A tryptophan on a strand of the target, a sensor domain-containing protein from Streptomyces, offers a broad aromatic face to an approaching binder. The site around it mixes leucines, prolines and charged side chains. Every structure and binding effect described here is calculated, with no experiment behind it.

The target sequence: MTLLVLSCAASGCTGEEPRERGRASLTSADLEDAVLAGEHSGFEVIPQREPLLEDMDVVTAAEPSCQPLADLRSARPEHQPTGTTWAALRSGHGPGGASIVLTSLAQGEAKAWMTELKAAVTACEDYSIASQRGWSDRAALVALPSVDVGDESLSFSATSHHTPGESQVTTIVRTGGSLAVYLTPPRGKQLPASLMKQQHEKLAAAGD

The starting design, a 68-residue minibinder: MKLKQKYMIDEEREKLREKLSKVVPEEEIEDYIDEGEEVARDALESGIPPPMHVIIDMYVEWVEERVK

Predicted starting complex, target first:
């Protein structure tokens, strides 16, 4: 029997650190089973079967240090997903509501993208993006306090130059090898932490 | 006032026109297409948008609800 031997100091021993929950990389089918559905925290959460992004929805930041932010909305992020899914959140009628986007990644890449995003949020107070679809935008970005959910989180607001005063809030929560992105519509309030916690627990279980 | 840039490609805008022709009078279609371009802008600039055909279908459904 081959045993992994942990080195011990002369007067003590340390064991392996507890495993982070949700470490497995998930497929889109796995994420579809893990995304919230139904009534949660005052929202009707409606999983979507169609892909979120089309091939032409490639988004590039003019400032390279801001590309990790653009990648959240790009069909070709630098960190290649192993799976994605999304759900719409409704609390009324009309186009444009809040959403949850789940993305799972290869070992270590969710952590790496989060590190890049945290740096970008502090560096990219005003940055420009262009879409392969042919539109462009300029966004003002303000860091917000992180939420106490998941393994780590990041929150910020963004306001398009085209629609001043209409900020939207983004919160990103890492659960092991996956990211959950919560997006509000313009002028939407940050989504409840209780909703994000429920999603984190399902993702953690799926990736155990 | 009309938007300074377009967010739907010509094919998508024609699909929207086709769908709107079934639910609003012809003389009103261009106003609804202009509104549809604003909806597309809001979605595409608001973070991570759904696919354009989904945006169009949701918009037409919303128009149907308003005009009945």
């Amino acid at each position: 029997m081959t045993l992994l031997v942990l080195s011990c100091a002369a007067s003590g021993c340390t064991g392996e650190e507890p495993r982070e929950r949700g470490r497995a990389s998930l497929t889109s089918a796995d994420l579809e089973d893990a995304v919230l559905a139904g009534e949660h925290s005052g929202f009707e959460v409606i999983p979507q079967r169609e892909p979120l992004l089309e091939d032409m929805d490639v988004v590039t930041a003019a400032e390279p240090s801001c590309q990790p932010l653009a990648d959240l909305r790009s069909a070709r992020p630098e960190h290649q997903p192993t799976g994605t899914t999304w759900a719409a959140l409704r609390s009324g009628h009309g186009p444009g509501g809040a959403s949850i986007v789940l993305t799972s990644l290869a070992q270590g890449e969710a952590k790496a993208w989060m590190t890049e995003l945290k740096a970008a949020v502090t560096a990219c107070e005003d940055y420009s993006i262009a879409s392969q679809r042919g539109w462009s935008d300029r966004a003002a970005l303000v860091a917000l306090p992180s939420v106490d959910v998941g393994d780590e989180s990041l929150s910020f607001s963004a306001t398009s130059h085209h629609t001043p005063g209409e900020s939207q809030v983004t919160t990103i929560v890492r659960t092991g090898g996956s990211l959950a992105v919560y997006l509000t519509p313009p002028r939407g309030k940050q989504l409840p932490a209780s909703l994000m916690k429920q999603q984190h627990e399902k993702l953690a279980a799926a990736g155990d | 006032m009309k938007l300074k840039q377009k967010y739907m490609i010509d094919e998508e805008r024609e699909k929207l026109r086709e769908k709107l022709s079934k639910v609003v009078p012809e003389e009103e279609i261009e106003d609804y297409i202009d509104e549809g371009e604003e909806v597309a802008r809001d979605a595409l600039e608001s973070g991570i948008p759904p696919p354009m055909h989904v945006i169009i279908d949701m918009y037409v459904e919303w128009v149907e609800e308003r005009v009945k």

At the outset, binder Gln5, Tyr7, Leu44 and Glu45 gather around that tryptophan, target Trp135. The loop after the binder's second helix lays Ile48 against target Leu52, Leu72, Val101 and Leu183, while the third helix rests on target Pro95. Each variant is made from the best design so far, the incumbent, and compared with it.

Y7F reduces predicted binding. Tyr7, in the binder's opening loop, lies against target Trp135, but with phenylalanine the complex cannot be modelled reliably. Only a hydroxyl is removed, and it has no evident hydrogen bond to the target, so the contacts leave the loss unexplained.

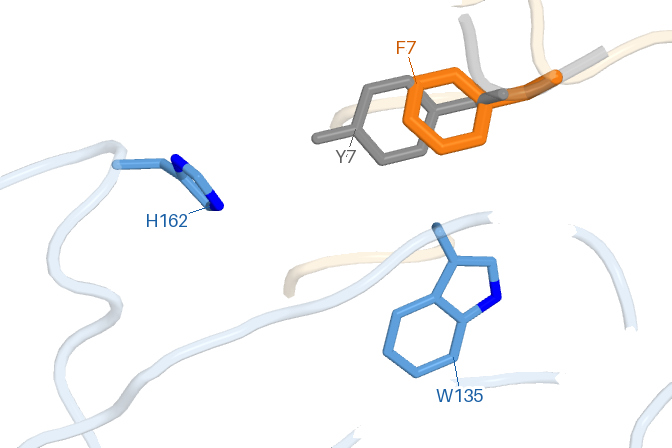
Y7F beside target Trp135 and His162, with the old side chain in gray, the new one in orange and target residues in blue. The close-ups each come from a single predicted structure, whose polar contacts are dashed; only those that persist from model to model count as bonds in the text.

E45R is also predicted to be deleterious. Glu45, on the binder's second helix, hydrogen-bonds to target Ser160 and His162 and, through its backbone, to Arg73, but sits near the like charge of Asp137. Arginine might seem to relieve that repulsion, yet no dependable binding mode emerges. A long cation may fit poorly so close to Arg73.

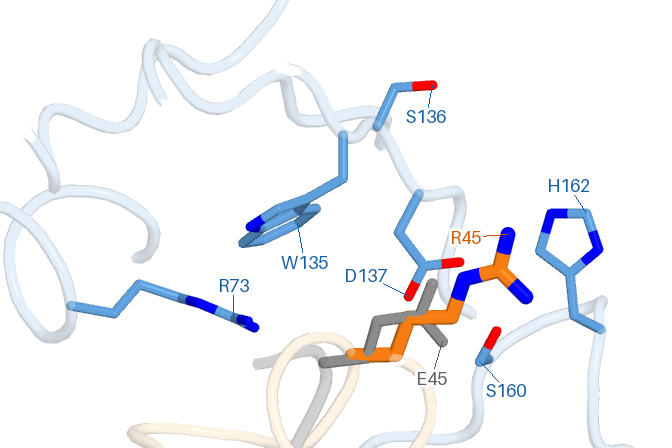
E45R among target Arg73, Trp135, Ser136, Asp137, Ser160 and His162.

E65D leaves predicted binding essentially unchanged and is not kept. Glu65, on the binder's third helix, only grazes target His93, and the shorter aspartate has no lasting contact. Binder Gly47 loses a backbone hydrogen bond to target Arg73 and binder Pro51 leaves target Leu52, at no clear cost.

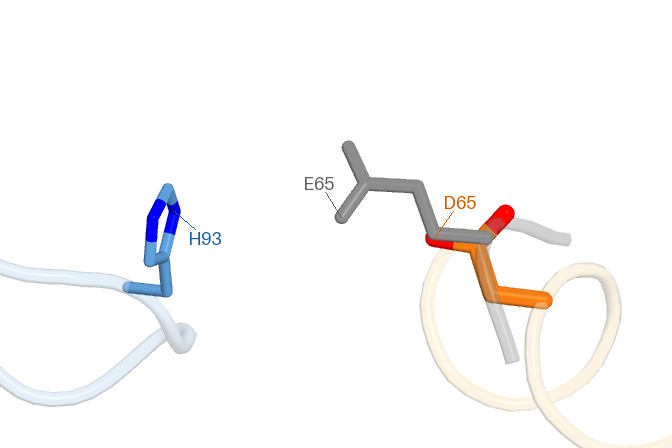
E65D near target His93.

E45P/P50I is predicted to bind more tightly and becomes the incumbent. Binder Pro45 keeps the backbone hydrogen bond to target Arg73, shedding both the glutamate's side-chain bonds and its charge beside Asp137. In the loop, Ile50 takes over the proline's contact with target Trp86. The binder shifts: its Gln5 gains a hydrogen bond to target His162, Pro49 meets Arg73 and Pro51 meets Leu53, while Ser46 and Gly47 lose backbone bonds. Relief of repulsion may contribute, but the two substitutions cannot be judged separately.

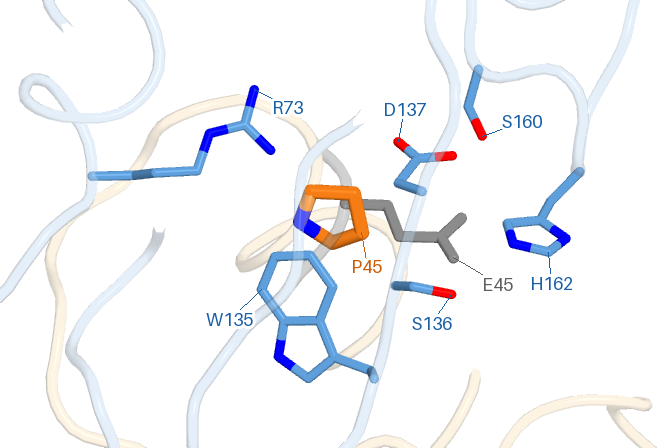
E45P with target Arg73, Trp135, Ser136, Asp137, Ser160 and His162.

I50F/M52Q is a much poorer predicted binder. In the incumbent, Ile50 lies on target Trp86, and Met52, on the third helix, lies along target Arg133. The variant's placement is uncertain. The phenyl ring may crowd its neighbors, or the polar glutamine may replace methionine badly.

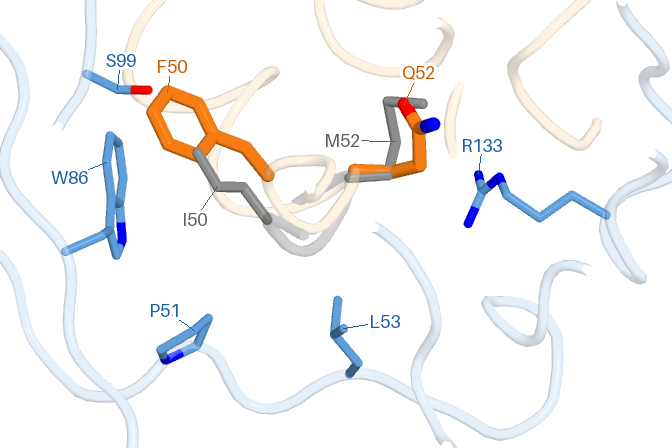
I50F/M52Q laid onto the earlier design's pose, with target Pro51, Leu53, Trp86, Ser99 and Arg133.

With P45I, predicted binding improves, and the substitution is carried forward. Proline offered a backbone hydrogen bond to target Arg73; isoleucine instead packs against target Asp137, Ser160, Thr163 and Pro186, although binder Pro51 slips off target Leu53. This single change suggests that an uncharged aliphatic side chain can fill a fairly polar hollow to advantage. Isoleucine is also easier than proline for a helix to accommodate.

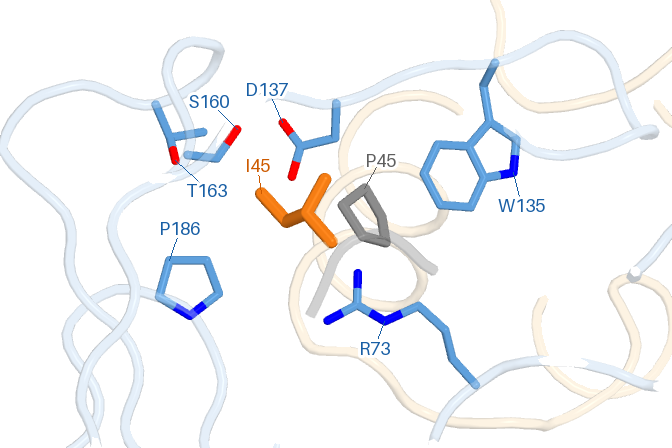
P45I amid target Arg73, Trp135, Asp137, Ser160, Thr163 and Pro186.

S46L/I50P sharply reduces predicted binding. Binder Ser46, at the end of the second helix, now bonds through its backbone to target Gln168 and also to the backbone of Thr184, whereas leucine merely brushes Gln168. Restoring proline at 50 gives up the isoleucine's contacts with target Pro51 and Trp86. The binder moves, and its Pro49 and Met58 leave target Val101 and Trp86 respectively. Either substitution could be what loosens this region.

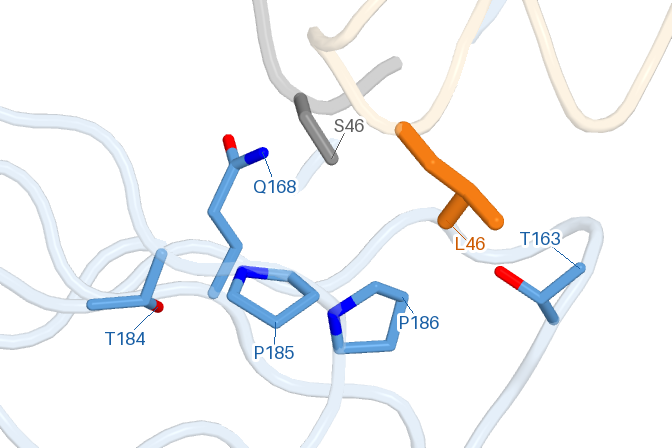
S46L beside target Thr163, Gln168, Thr184, Pro185 and Pro186.

Q5E/I9L/L44F/P49F is far inferior by the score, and yields no trustworthy complex. Each replaced binder residue had a partner: Gln5 bonded to target His162 and the Ser136 backbone, Ile9 touched Met56, Leu44 touched Trp135, and Pro49 lay against Arg73 and Val101. Added bulk or the new negative charge could be responsible.

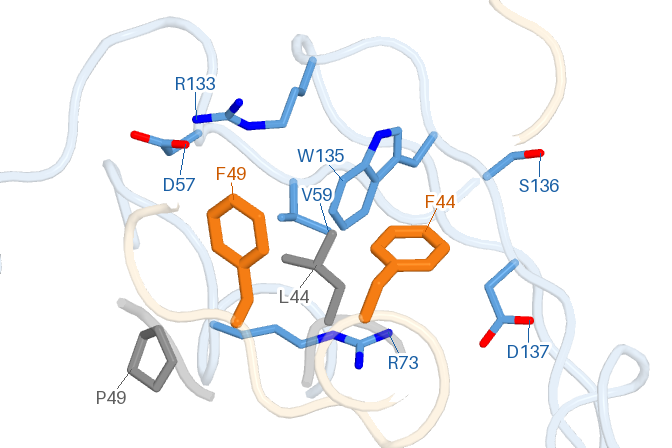
P49F and L44F with target Asp57, Val59, Arg73, Arg133, Trp135, Ser136 and Asp137.

D42S/L44A is predicted to bind much more weakly. On the binder's second helix, Asp42 rested on target Pro186, which serine hardly reaches. Ala44 still touches target Trp135 and gains a backbone hydrogen bond to Arg73, and binder Pro51 regains target Leu53. Smaller side chains presumably bury less surface, though the contacts alone do not explain so large a drop.

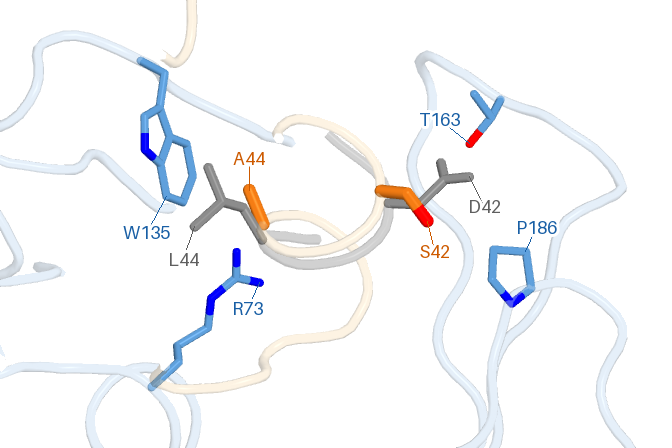
L44A and D42S near target Arg73, Trp135, Thr163 and Pro186.

Q5V/I9L/S46V/I48L is predicted to be neutral, so the incumbent stands. Binder Val5 gives up the glutamine's hydrogen bonds and its contact with target Trp135, and Ile45 leaves target Asp137. Val46 loses the bond to target Thr184 but keeps the one to Gln168, packing on that residue, Pro185 and Pro186. The leucines at 9 and 48 preserve contacts with target Met56 and Leu183. New packing may offset lost polar bonds.

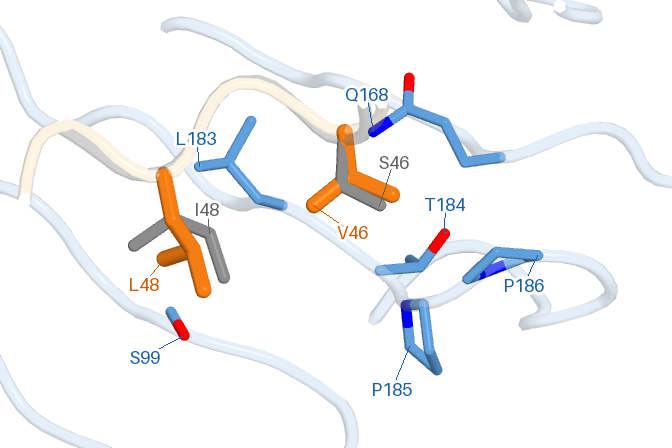
S46V and I48L with target Ser99, Gln168, Leu183, Thr184, Pro185 and Pro186.

For Y7L/G47D, predicted binding falls steeply. Binder Leu7 still touches target Trp135 and makes a backbone hydrogen bond to Arg133, but the binder shifts and its Gln5 loses hold of Trp135, Ser136 and His162. Gly47, at the start of the loop, lay lightly against target Leu72, Arg73, Gln168 and Leu183; aspartate only skims Arg73 and Leu183, forming no salt bridge. The turn may need glycine's flexibility, or the loss of tyrosine may suffice.

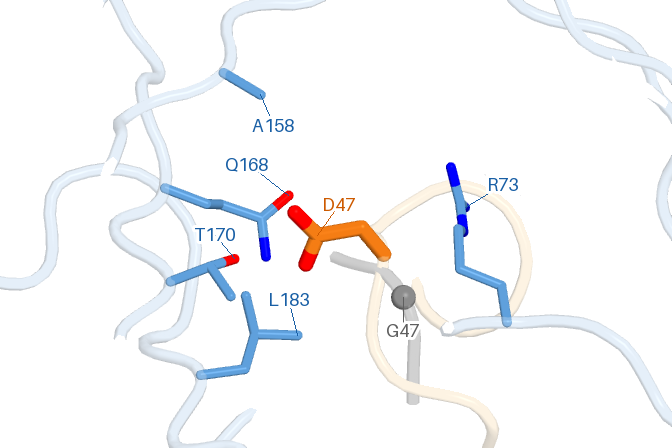
G47D near target Arg73, Ala158, Gln168, Thr170 and Leu183.

K6F/E12R/L44D/E65N is predicted to be strongly deleterious, with no well-defined position on the target. Binder Lys6 had only grazed target Trp135, but Glu12, on the first helix, and Glu65 formed salt bridges with target Arg133 and Arg90 respectively. The variant removes both acids, sets a positive charge where Arg133 had its partner, and replaces the leucine on Trp135 with a carboxylate. Any of these could contribute.

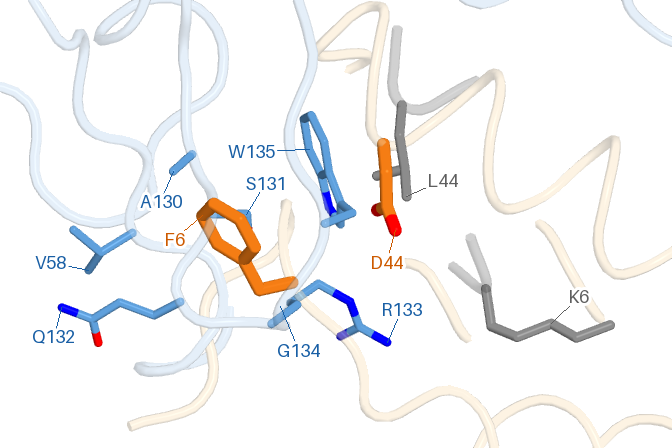
L44D and K6F laid onto the earlier design's pose, with target Val58, Ala130, Ser131, Gln132, Arg133, Gly134 and Trp135.

Y7I alone gives a far poorer predicted binder. Like leucine, isoleucine keeps contact with target Trp135 and makes a backbone hydrogen bond to Arg133. Elsewhere, binder Gln5 loses its bond to target His162, Asp42 leaves Pro186 and Ile45 leaves Ser160. Since phenylalanine also fares poorly, the tyrosine as a whole, ring and hydroxyl, may help seat this loop.

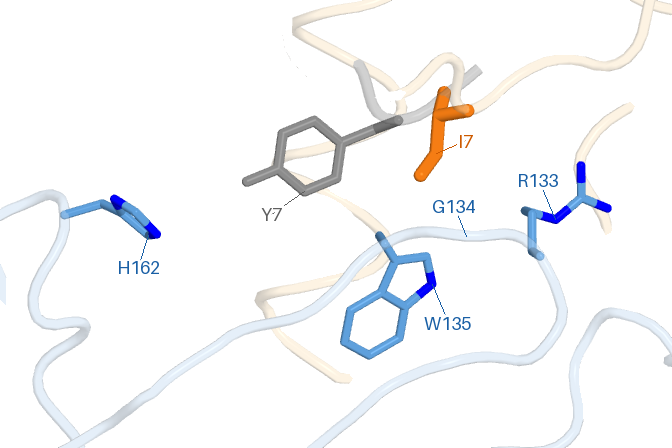
Y7I beside target Arg133, Gly134, Trp135 and His162.

S46F/I48P/V54I/W62I is superior by the score and takes over as incumbent. Binder Phe46 trades the bond to target Thr184 for packing on Gln168 and Pro186, retaining the backbone bond to Gln168. Pro48 reaches target Trp86 and Ser99 as well as Leu183, and may stiffen the loop. On the third helix, Ile54 only brushes target Trp86, as valine did, and Ile62 replaces tryptophan against Pro95. Binder Pro51 recovers target Leu53, while the Asp42 contact with Pro186 and the Glu65 salt bridge disappear. Broader nonpolar packing is a plausible cause, but the credit belongs to the set.

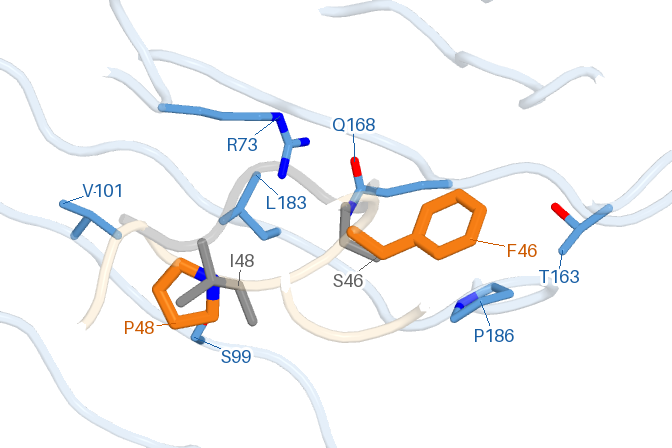
S46F and I48P with target Arg73, Ser99, Val101, Thr163, Gln168, Leu183 and Pro186.

I9T/E12V/M52R/I62F greatly reduces predicted binding, and its docking is unresolved. In the incumbent, Ile9 touches target Met56, Ile62 touches Pro95, and Glu12 and Met52 both engage Arg133. Removing that arginine's acidic partner while bringing in another arginine is a likely liability, though the changes at 9 and 62 may matter too.

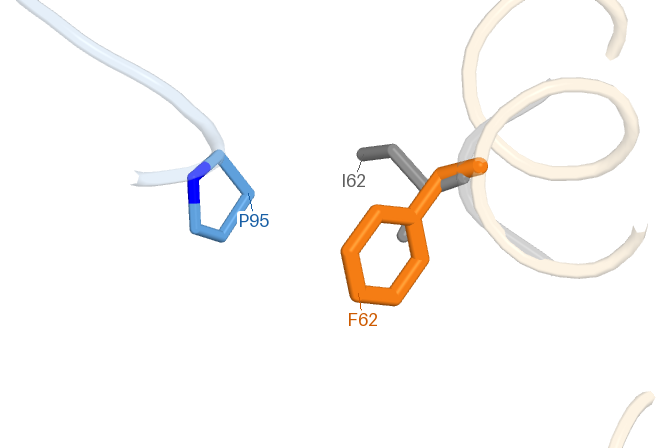
I62F laid onto the earlier design's pose, beside target Pro95.

I45L makes no clear difference to predicted binding, and isoleucine stays. In this incumbent, Ile45 again has a backbone hydrogen bond to target Arg73, and it packs on Asp137 and His162. Leucine keeps the bond and the Asp137 contact, exchanging His162 for Trp135. The hollow seems to accept either branching pattern.

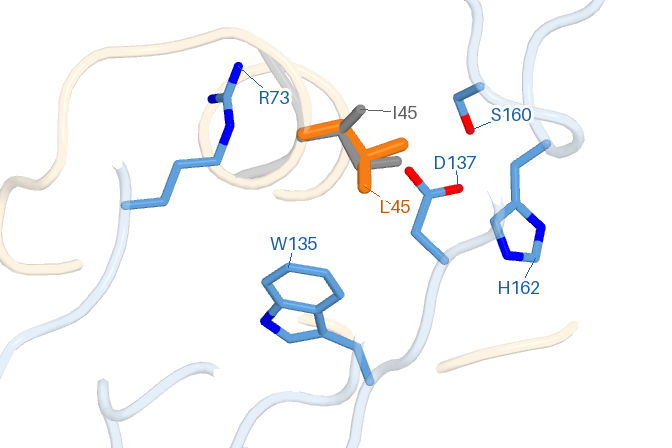
I45L among target Arg73, Trp135, Asp137, Ser160 and His162.

E12A/I50F is predicted to bind far more weakly, and no convincing complex forms in the model. Alanine cannot make binder Glu12's salt bridge to target Arg133, and phenylalanine may be too bulky for Ile50's place against target Pro51 and Trp86. Both positions have figured in earlier losses, but neither has been changed alone.

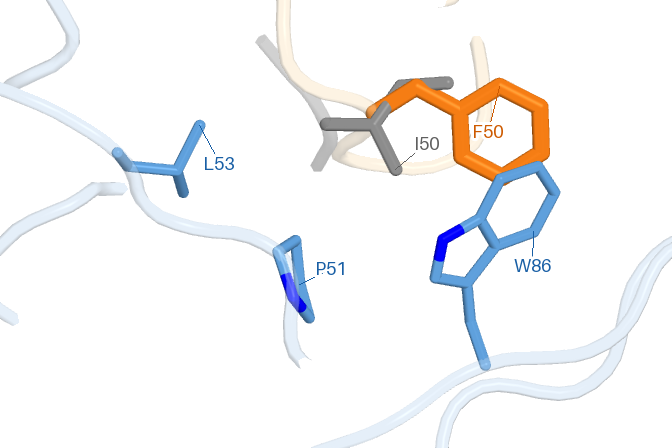
I50F laid onto the earlier design's pose, with target Pro51, Leu53 and Trp86.

The best design overall carries E45I/S46F/I48P/P50I/V54I/W62I. It is a far better predicted binder than the start, and its interface is modelled with confidence.

Its sequence: MKLKQKYMIDEEREKLREKLSKVVPEEEIEDYIDEGEEVARDALIFGPPIPMHIIIDMYVEIVEERVK

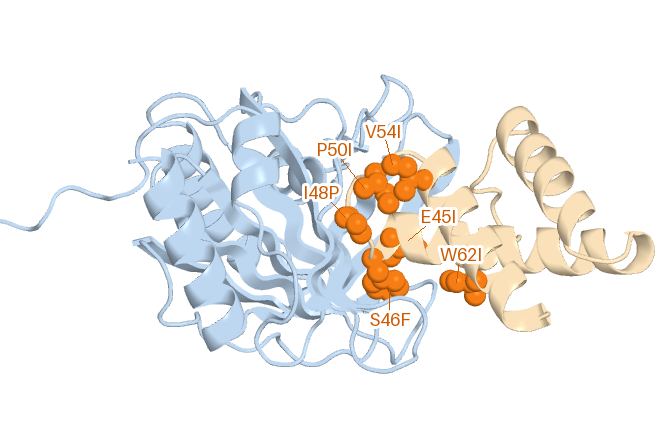
The whole final complex, with the target in pale blue, the binder in pale orange and side chains that differ from the start as orange spheres.

The predictions favor a binder that surrounds target Trp135 with Tyr7, Leu44 and Gln5, the last also bonding to target Ser136 and His162. Single substitutions give the firmest lessons. Position 7 prefers tyrosine to phenylalanine or isoleucine. Position 45, beside target Asp137, prefers an uncharged aliphatic side chain, isoleucine or leucine, and is poorly served by arginine.

The remaining preferences rest on combined substitutions and are less certain. They favor nonpolar packing from binder Phe46 against target Gln168 and Pro186, a glycine at 47, and a loop of prolines and isoleucine from 48 to 51 covering target Trp86, Leu183 and the Pro51 to Leu53 stretch. Target Arg133 appears best met by an acid at binder position 12 and methionine at 52, while isoleucines at 9 and 62 suit target Met56 and Pro95. The changes to avoid, each seen only within variants predicted to bind much more weakly, are removing that acid, adding positive charge near target Arg133, putting aspartate at 47, using phenylalanine at 50, and replacing Leu44 with alanine, aspartate or phenylalanine.